# Fitting a minibinder to a Marvinvirus helix-turn-helix protein

The site on this helix-turn-helix DNA binding protein from Marvinvirus posed a mixed chemical problem. Long, flexible, positively charged arginines lay near aromatic and aliphatic side chains, so a binder had to accommodate both charge and nonpolar surface. All structures and effects on binding described here were computed, and none was tested by experiment.

Target sequence: MGADQYPEFKKITEPVFADVEAIVMMARDRYYLPLKAVERRVAAHLMHRSGMCYQEIAEVMRVRKRSVERYLEHPVPPIYDIDENGQRVSVSIETLTNMSVEVDTIAV

Starting binder, 69 residues: SSLRKFIKENMSKEVMKKVYNIVMNALSEEEMKEKVRAVLEEHGVDADAFFGQEDFSDEDVLDTIDDLQ

Predicted starting complex, target first:
Amino acid sequence: MGADQYPEFKKITEPVFADVEAIVMMARDRYYLPLKAVERRVAAHLMHRSGMCYQEIAEVMRVRKRSVERYLEHPVPPIYDIDENGQRVSVSIETLTNMSVEVDTIAV
Amino acid sequence: SSLRKFIKENMSKEVMKKVYNIVMNALSEEEMKEKVRAVLEEHGVDADAFFGQEDFSDEDVLDTIDDLQ
């Protein structure tokens, strides 16, 4: 219960709604989407984990390389999606990574 | 750019740092604008003028402050 003494830190424990499909599409298909700040930061982490260099990420996101450096210096923000039943589902960076690397032939 | 000129003329390095950190850490545009306004008003900077620059974007703010360091 220390969140009130650290206003910035109270956001760390509470995931934010994000357009997971858009994040994955930008990271996997490598084309620009007009995402909000939290989504851009998550997408940058995804693209970097998939092996993209900073400059390539910057070109996809239409930001300077320095912006990509800034995104990657910070932890991946916690996000959630809404499932088919209307329930919040926390989405980990590992889950997003697996969704972005569809070329694995397990299901295909 | 009008945003670069505004930042250079109206914001001290301390204010630039605070704004930079808020913009970098905010999870929504709402949160960003609320917190940036509070910092700007605390230091006597016209927040409406800041957000009203024609070339305003959160990425441009970050890039501009980095360039001015």
């Amino acid at each position: 219960m220390g969140a009130d003494q650290y206003p910035e830190f109270k956001k760390i424990t509470e995931p934010v709604f994000a357009d997971v499909e858009a994040i994955v599409m930008m990271a996997r298909d490598r084309y620009y989407l007009p995402l909000k700040a939290v989504e851009r930061r998550v997408a940058a982490h995804l693209m970097h984990r998939s092996g993209m260099c900073y400059q390539e990420i910057a070109e996809v996101m239409r930001v300077r390389k320095r912006s990509v450096e800034r995104y990657l210096e910070h932890p991946v923000p916690p996000i959630y999606d809404i499932d088919e039943n209307g329930q919040r589902v926390s989405v980990s960076i590992e889950t997003l990574t697996n969704m972005s690397v569809e070329v694995d032939t397990i299901a295909v | 750019s009008s945003l670069r000129k505004f930042i250079k003329e109206n914001m001290s390095k301390e204010v630039m740092k605070k704004v930079y950190n808020i913009v970098m850490n905010a999870l929504s545009e709402e949160e960003m604008k609320e917190k940036v306004r509070a910092v700007l008003e605390e230091h006597g900077v016209d927040a409406d003028a800041f957000f009203g620059q024609e070339d305003f974007s959160d990425e441009d703010v970050l890039d501009t402050i980095d360039d001015l360091q």

The starting binder made contact through two main segments. In a loop, Met24, Asn25 and Leu27 met the target's Val16, Val38, Arg41, Arg70 and His74. On the binder's fifth helix, Asp58, Glu59, Asp63, Asp66 and Asp67 formed salt bridges with the target's Arg40, Arg64 and Arg70, while Leu62 lay against Arg70. Each step mutated the best design so far, called the parent, and was compared with it.

## Step 1: Met24Phe + Ala26Ile + Leu62Arg

Met24Phe + Ala26Ile + Leu62Arg ranked worse than the parent. The variant had no reliable placement, so its contacts could not be read. Met24 and Leu62 had both rested against the target's Arg70, while loop residue Ala26 only grazed the target. An arginine at 62 might have repelled Arg70, but the mutations could not be judged separately.

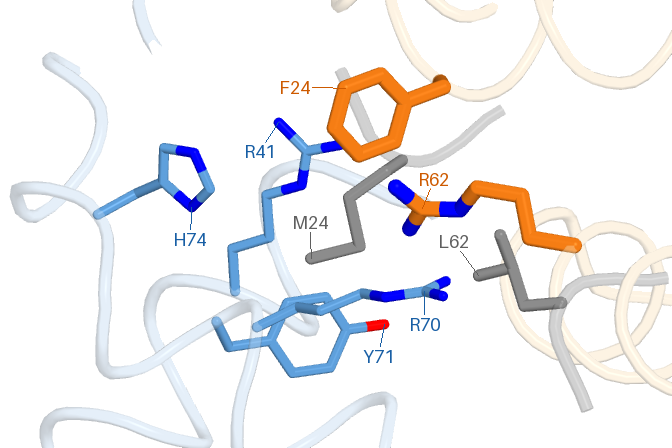
Met24Phe and Leu62Arg near the target's Arg41, Arg70 and His74, with old side chains gray, new ones orange and target residues blue. Dashes in these pictures mark polar contacts in a single prediction; some don't hold up in repeat predictions, and the text doesn't count them.

## Step 2: Met24Gln + Asn25Tyr + Leu62Phe

The combination Met24Gln + Asn25Tyr + Leu62Phe also ranked worse. Asn25 had hydrogen-bonded to the target's His74, and the two residues lying against Arg70 were again replaced. The added rings may have been hard to accommodate, though the uncertain pose left this unresolved.

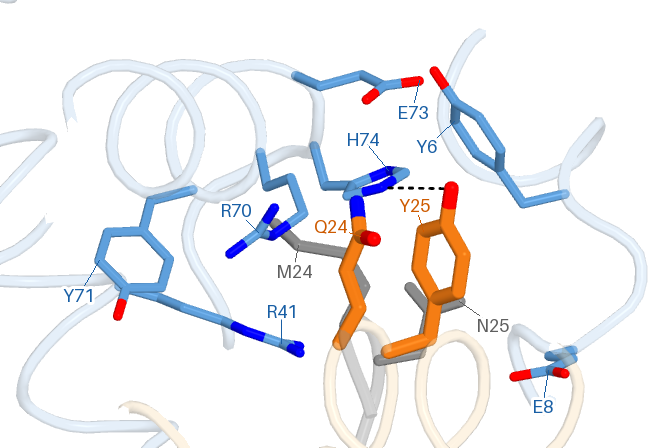
Asn25Tyr and Met24Gln with the target's Arg41, Arg70 and His74.

## Step 3: Asp63Asn

Asp63Asn ranked better and became the parent. On the fifth helix, Asp63 had formed salt bridges with the target's Arg64 and Arg70. The similarly sized but neutral asparagine still leaned on Arg64 and hydrogen-bonded to Arg70. The binder shifted, and its Leu62 backbone gained a hydrogen bond to Arg70, which may have outweighed the lost charge pairing in this pose.

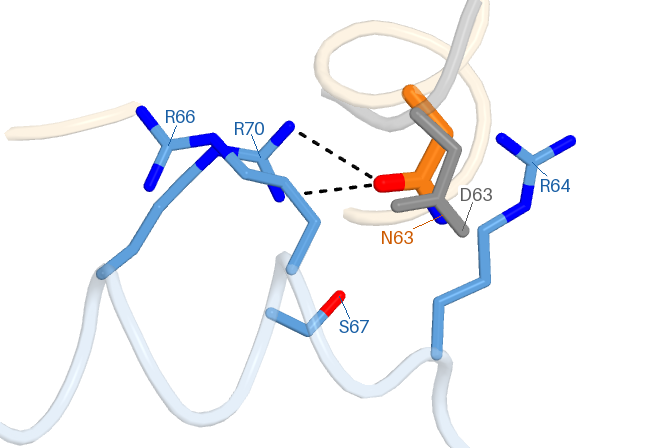
Asp63Asn beside the target's Arg64 and Arg70.

## Step 4: Ala26Ser + Glu34Ile + Lys35Arg

With Ala26Ser + Glu34Ile + Lys35Arg, the design ranked worse. Neither Ser26 in the loop nor Ile34 on the third helix held a lasting contact, and residue 35 moved from the target's Glu8 to Phe9. Losses elsewhere may have mattered more: the binder's Tyr20 gave up its hydrogen bond to Arg66, Leu27 left Pro77, and the Leu62 backbone released Arg70.

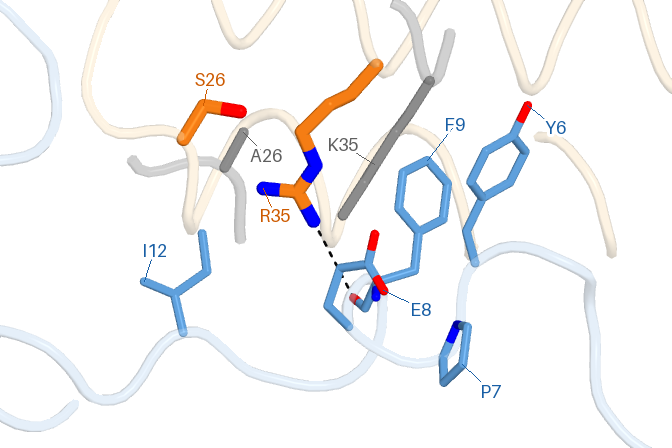
Lys35Arg and Ala26Ser near the target's Glu8 and Phe9.

## Step 5: Ala26Trp

On its own, Ala26Trp ranked worse. Where alanine had only brushed the target's Ala37 and Arg41, tryptophan lay against Ala37 and made a backbone hydrogen bond to Arg41. The neighboring binder residue Leu27 lost contact with Val16, suggesting that in this loop arrangement the large ring came at the expense of existing packing.

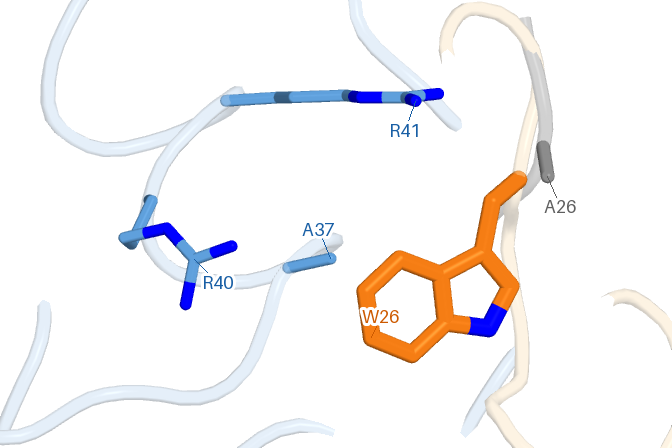
Ala26Trp with the target's Ala37, Arg40 and Arg41.

## Step 6: Asn25Gln + Asp58Ser + Leu62Lys

Asn25Gln + Asp58Ser + Leu62Lys ranked far worse. No dependable pose emerged. Asn25 had contacted the target's Phe9 and His74, Asp58 had paired with Arg40, and Leu62 had lain along Arg70. Removing an acid and adding a base plausibly weakened the predicted attraction to these arginines.

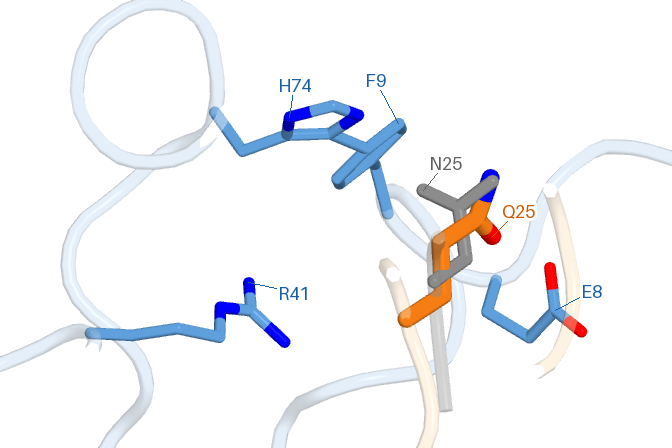
Asn25Gln near the target's Phe9, Arg41 and His74.

## Step 7: Asp67Glu

The conservative mutation Asp67Glu ranked far worse. Glutamate kept the salt bridge from the fifth helix to the target's Arg64, but the pose moved and the binder's Leu62 backbone lost its hydrogen bond to Arg70. The extra methylene may have changed the spacing at which the charges met, unsettling the rest of the helix.

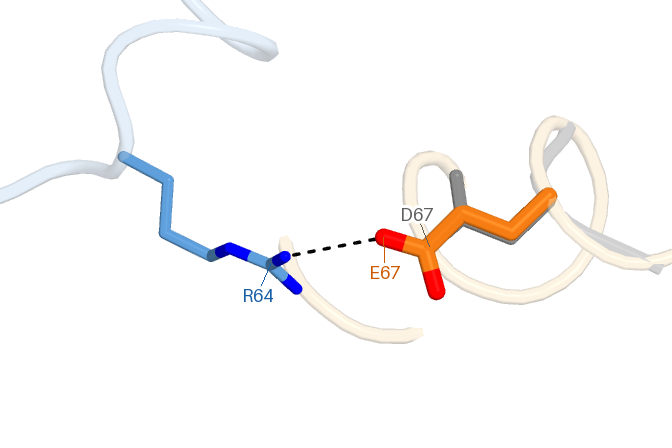
Asp67Glu and the target's Arg64, with the old binder superimposed on the new pose.

## Step 8: Asn25Ala + Glu59Ser + Leu62Trp

The variant Asn25Ala + Glu59Ser + Leu62Trp ranked far worse. Its position on the target was uncertain. In the parent, Glu59 had bridged the target's Arg40 and Arg70 and hydrogen-bonded to Ser67 and Tyr71, a network that a short, neutral serine was unlikely to sustain. Alanine at 25 could not offer a side-chain hydrogen bond to His74, and tryptophan added bulk beside Arg70, so any of these could have contributed.

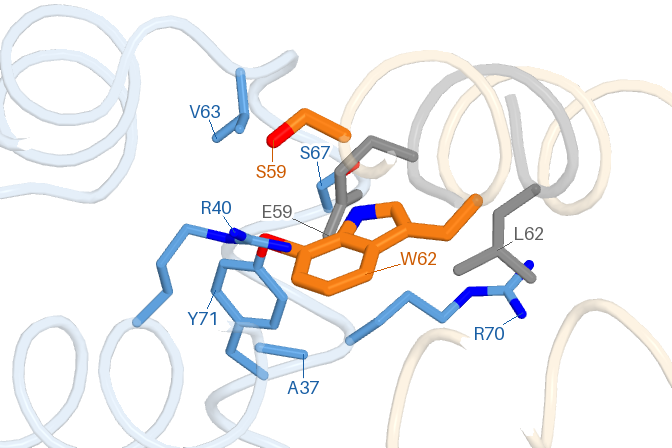
Glu59Ser and Leu62Trp among the target's Arg40, Ser67, Arg70 and Tyr71.

## Step 9: Asn25Glu + Asp58Glu + Asn63Asp

Asn25Glu + Asp58Glu + Asn63Asp ranked far worse than the parent. In a shifted pose, Glu25 touched the target's His74 but lacked the asparagine's hydrogen bond and Phe9 contact. Glu58 lost the salt bridge to Arg40 and merely skimmed Ala37, while Asp63 paired with Arg70. Added negative charge was evidently not enough; its placement seemed to matter.

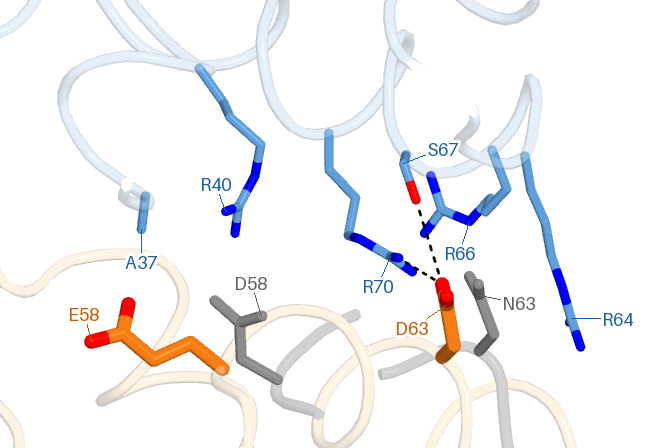
Asn63Asp and Asp58Glu with the target's Ala37, Arg40, Arg64 and Arg70.

## Step 10: Glu31Asp + Lys35Leu + Leu62Val

Together, Glu31Asp + Lys35Leu + Leu62Val ranked worse. On the third helix, residue 31 lost its faint contact with the target's Glu8, and residue 35 traded Glu8 for Phe9. The smaller Val62 still touched Arg70 but lacked the backbone hydrogen bond. The binder's Tyr20 also released Arg66 and Arg70, so a looser hold on these arginines was a plausible cause.

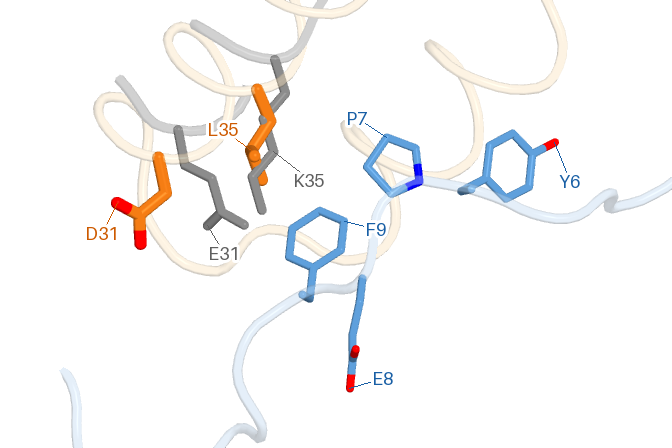
Lys35Leu and Glu31Asp near the target's Glu8 and Phe9.

## Step 11: Leu27Ile

Leu27Ile ranked far worse. Leu27 had reached from the loop to the target's Val16, Val38 and Pro77, whereas the variant could not be placed with confidence. Isoleucine is just as nonpolar but branches next to the backbone, which may have distorted the loop.

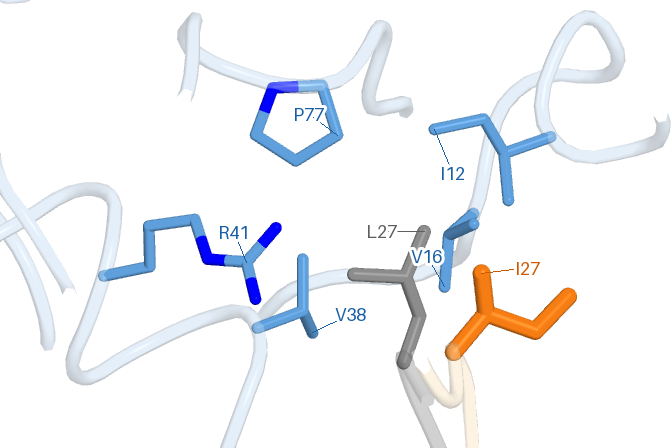
Leu27Ile near the target's Val16, Val38 and Pro77, with the variant superimposed on the parent's pose.

## Step 12: Asn21Phe + Met24Asn + Ala26Trp

Asn21Phe + Met24Asn + Ala26Trp ranked better and was carried forward. On the second helix, Asn21 had hardly reached the target's Phe9, whereas Phe21 settled against Gly2, Ala3 and Tyr6. Asn24 gave up methionine's packing on Arg70 and His74 but made backbone hydrogen bonds to Arg41 and His74. Trp26 now lay against the target's Tyr6, Glu8 and Phe9.

The binder's Ile22 also gained Tyr6 and Lys35 paired with Glu8, although Tyr20 lost its bond to Arg66 and Leu27 left Val16. Since Ala26Trp alone had ranked worse, the accompanying mutations may have let the ring find a more useful position.

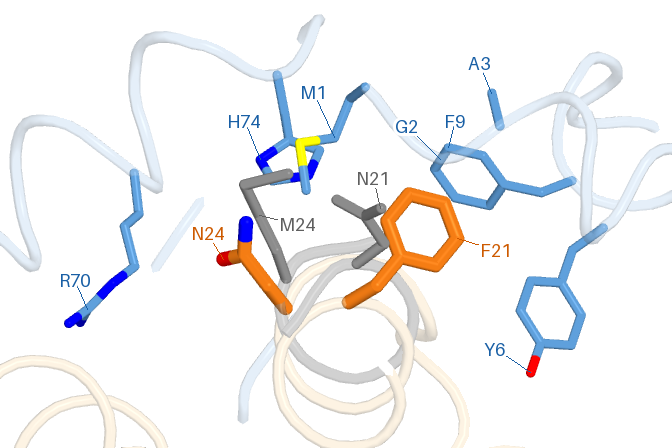
Met24Asn and Asn21Phe with the target's Gly2, Ala3, Tyr6, Arg70 and His74.

## Step 13: Leu27Phe

Leu27Phe ranked about level with the parent and was not kept. Phenylalanine covered the same target residues as leucine: Val38, Arg41 and Pro77. The binder's Asn24 gained a hydrogen bond to Arg41, while Ile22 left Tyr6 and Trp26 left Tyr6 and Glu8. There appeared to be room for a ring, but no net benefit.

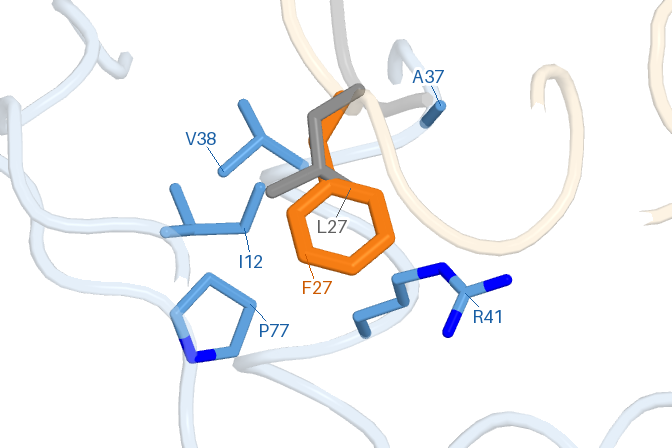
Leu27Phe against the target's Val38, Arg41 and Pro77.

## Step 14: Asp67Asn

Asp67Asn ranked worse. The salt bridge to the target's Arg64 dwindled to a marginal contact. Farther away, the binder's Lys18 gained Tyr6, but Trp26 lost Tyr6 and Glu8, and Lys35 no longer paired with Glu8. Taken with Asp67Glu, this suggested that the position needed both aspartate's charge and its short reach.

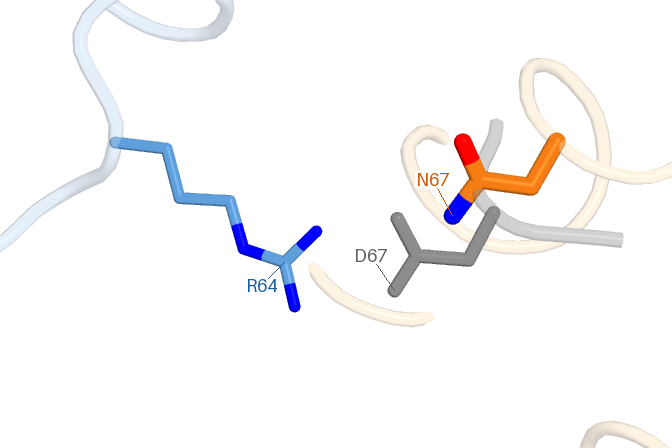
Asp67Asn next to the target's Arg64.

## Step 15: Glu59Asp

Glu59Asp left the ranking essentially unchanged, and the parent stayed. The shorter acid kept the target's Arg40 and Tyr71 but no longer reached Arg70 or Ser67. The binder's Asn63 picked up a hydrogen bond to that serine, perhaps compensating, and Leu27 exchanged Val38 for Val16.

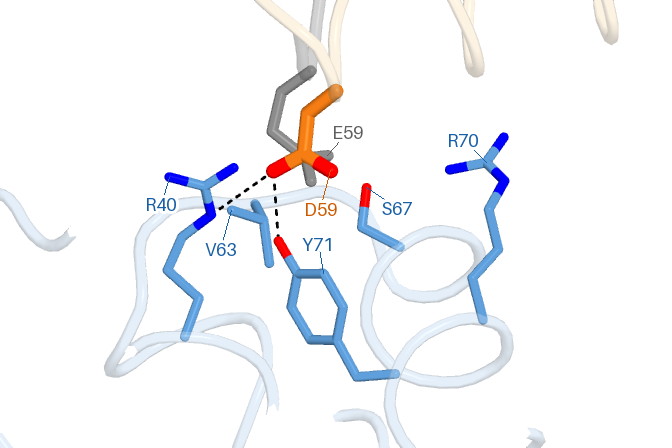
Glu59Asp among the target's Arg40, Ser67, Arg70 and Tyr71.

## Step 16: Asp58Asn

The single mutation Asp58Asn ranked far worse. Its salt bridge to the target's Arg40 vanished, with no stable contact in its place. The binder shifted, Phe21 left Gly2 and Tyr6, and Ile22 also left Tyr6. Because the amide is nearly the same size as the acid, the charge probably helped anchor the whole pose.

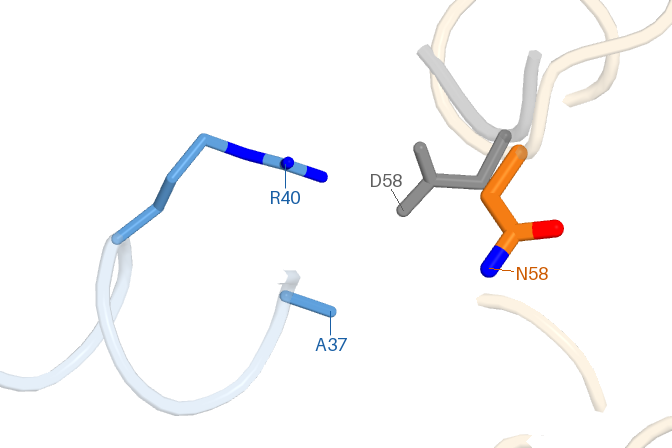
Asp58Asn near the target's Ala37 and Arg40.

## Step 17: Phe21His + Ile22Trp + Asn63Trp

Phe21His + Ile22Trp + Asn63Trp ranked far worse. The variant lacked a credible pose. Phe21 and Ile22 had shared the target's Tyr6, and Asn63 had touched Arg64 and bonded to Arg70. The bulky tryptophans may have crowded either region, but their effects could not be separated from that of the more polar His21.

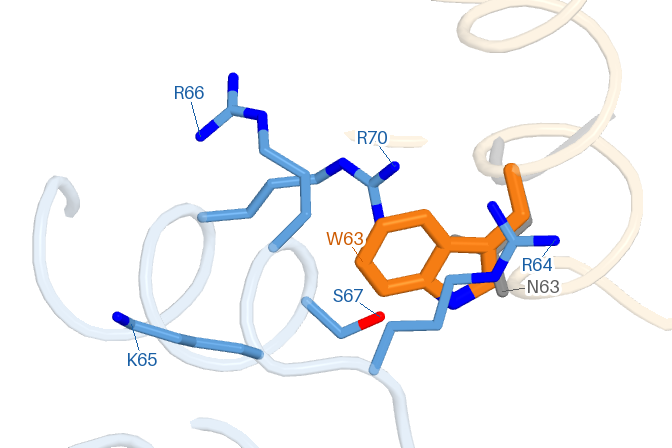
Asn63Trp near the target's Arg64 and Arg70, with the variant superimposed on the parent's pose.

## Step 18: Phe21Asn + Asp60Asn + Asn63Asp

Phe21Asn + Asp60Asn + Asn63Asp ranked far better and became the parent. Asp63 regained salt bridges to the target's Arg64 and Arg70. Asn21 made no lasting contact, Ile22 left Tyr6, and residue 60 on the fifth helix had no steady partner before or after.

The pose shifted and the binder's loop found new contacts. Asn24 exchanged its backbone bonds for a side-chain hydrogen bond to Arg41, the Asn25 backbone also bonded to Arg41, and Trp26 gained Val38. No one mutation could be credited. Asp60Asn, like Asp63Asn earlier, removed an acid from this helix, so the overall charge may have played a part.

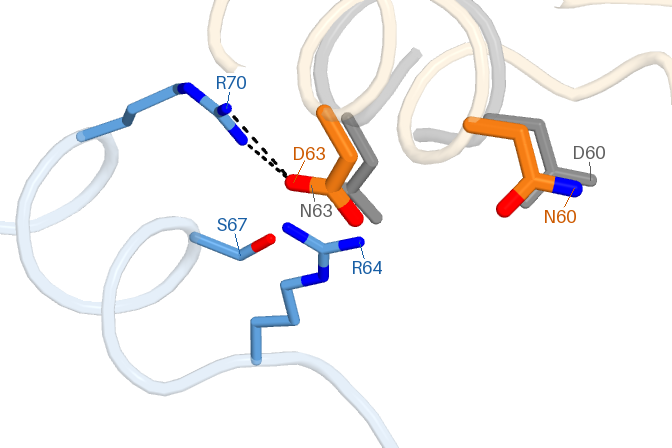
Asn63Asp and Asp60Asn with the target's Arg64, Ser67 and Arg70.

## Step 19: Trp26Ala

Trp26Ala ranked far worse. The indole had nestled among the target's Phe9, Ile12, Val38, Arg41, Pro77 and Pro78, whereas alanine offered only a backbone hydrogen bond to Arg41. The pose moved, and the binder's Asn24 and Asn25 returned to earlier bonding patterns with Arg41 and His74. This isolated mutation indicated that the same residue that had hurt in step 5 was now central to predicted binding.

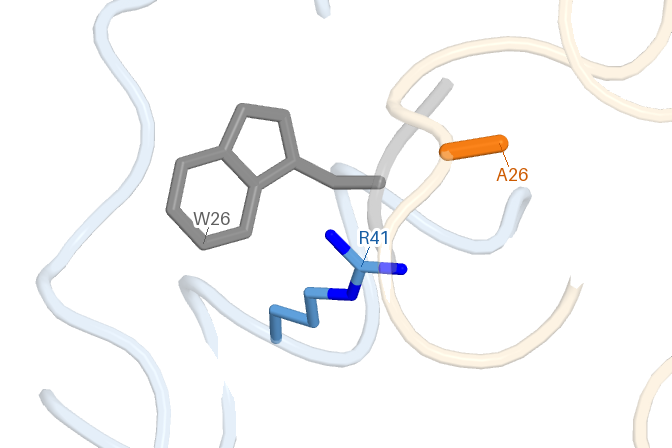
Trp26Ala and the target's Arg41, with the old binder superimposed on the new pose.

## The final design

The best design overall came from step 18. It ranked far better than the start and had a confidently predicted interface. Positions 21 and 63 had reverted, leaving Met24Asn + Ala26Trp + Asp60Asn as the net change.

Final binder: SSLRKFIKENMSKEVMKKVYNIVNNWLSEEEMKEKVRAVLEEHGVDADAFFGQEDFSDENVLDTIDDLQ

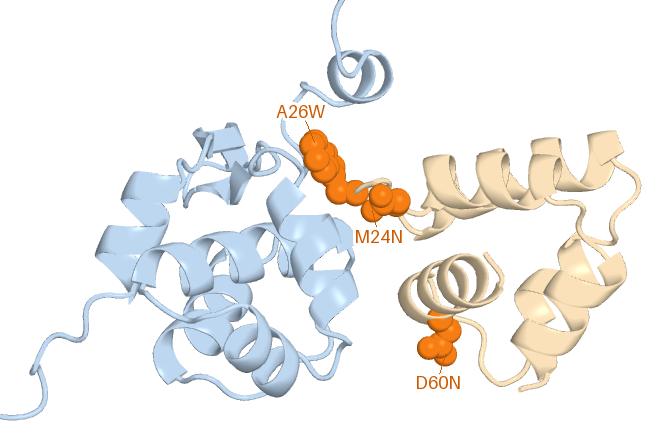
The final complex, with the target pale blue, the binder pale orange and the side chains that differ from the start as orange spheres.

## What this target wants from a binder

The predictions favored precisely placed acids on the binder's fifth helix. Asp58 paired with the target's Arg40 and Asp67 with Arg64. Position 59 accepted either acid, with glutamate spanning Arg40 and Arg70 and bonding to Ser67 and Tyr71. Asp63 bridged Arg64 and Arg70, although asparagine was preferred in the starting context. The binder's Asp66, never varied, paired with the target's Arg66 and Arg70. Leu62 and Tyr20 also held Arg70; every variant replacing Leu62 ranked worse, though all carried other mutations.

In the binder's loop, the models favored tryptophan at 26, seated in the largely nonpolar patch around the target's Phe9, Ile12, Val38, Pro77 and Pro78. It came with the small, polar Asn24 and Asn25 bonding to Arg41, and did not help in the original loop. Leucine suited position 27, and phenylalanine was tolerated.

The predictions argued against neutralizing Asp58 or Asp67, lengthening Asp67, placing isoleucine at 27 or removing the seated tryptophan. They also cautioned against assuming that a mutation would behave the same way once its neighbors had changed.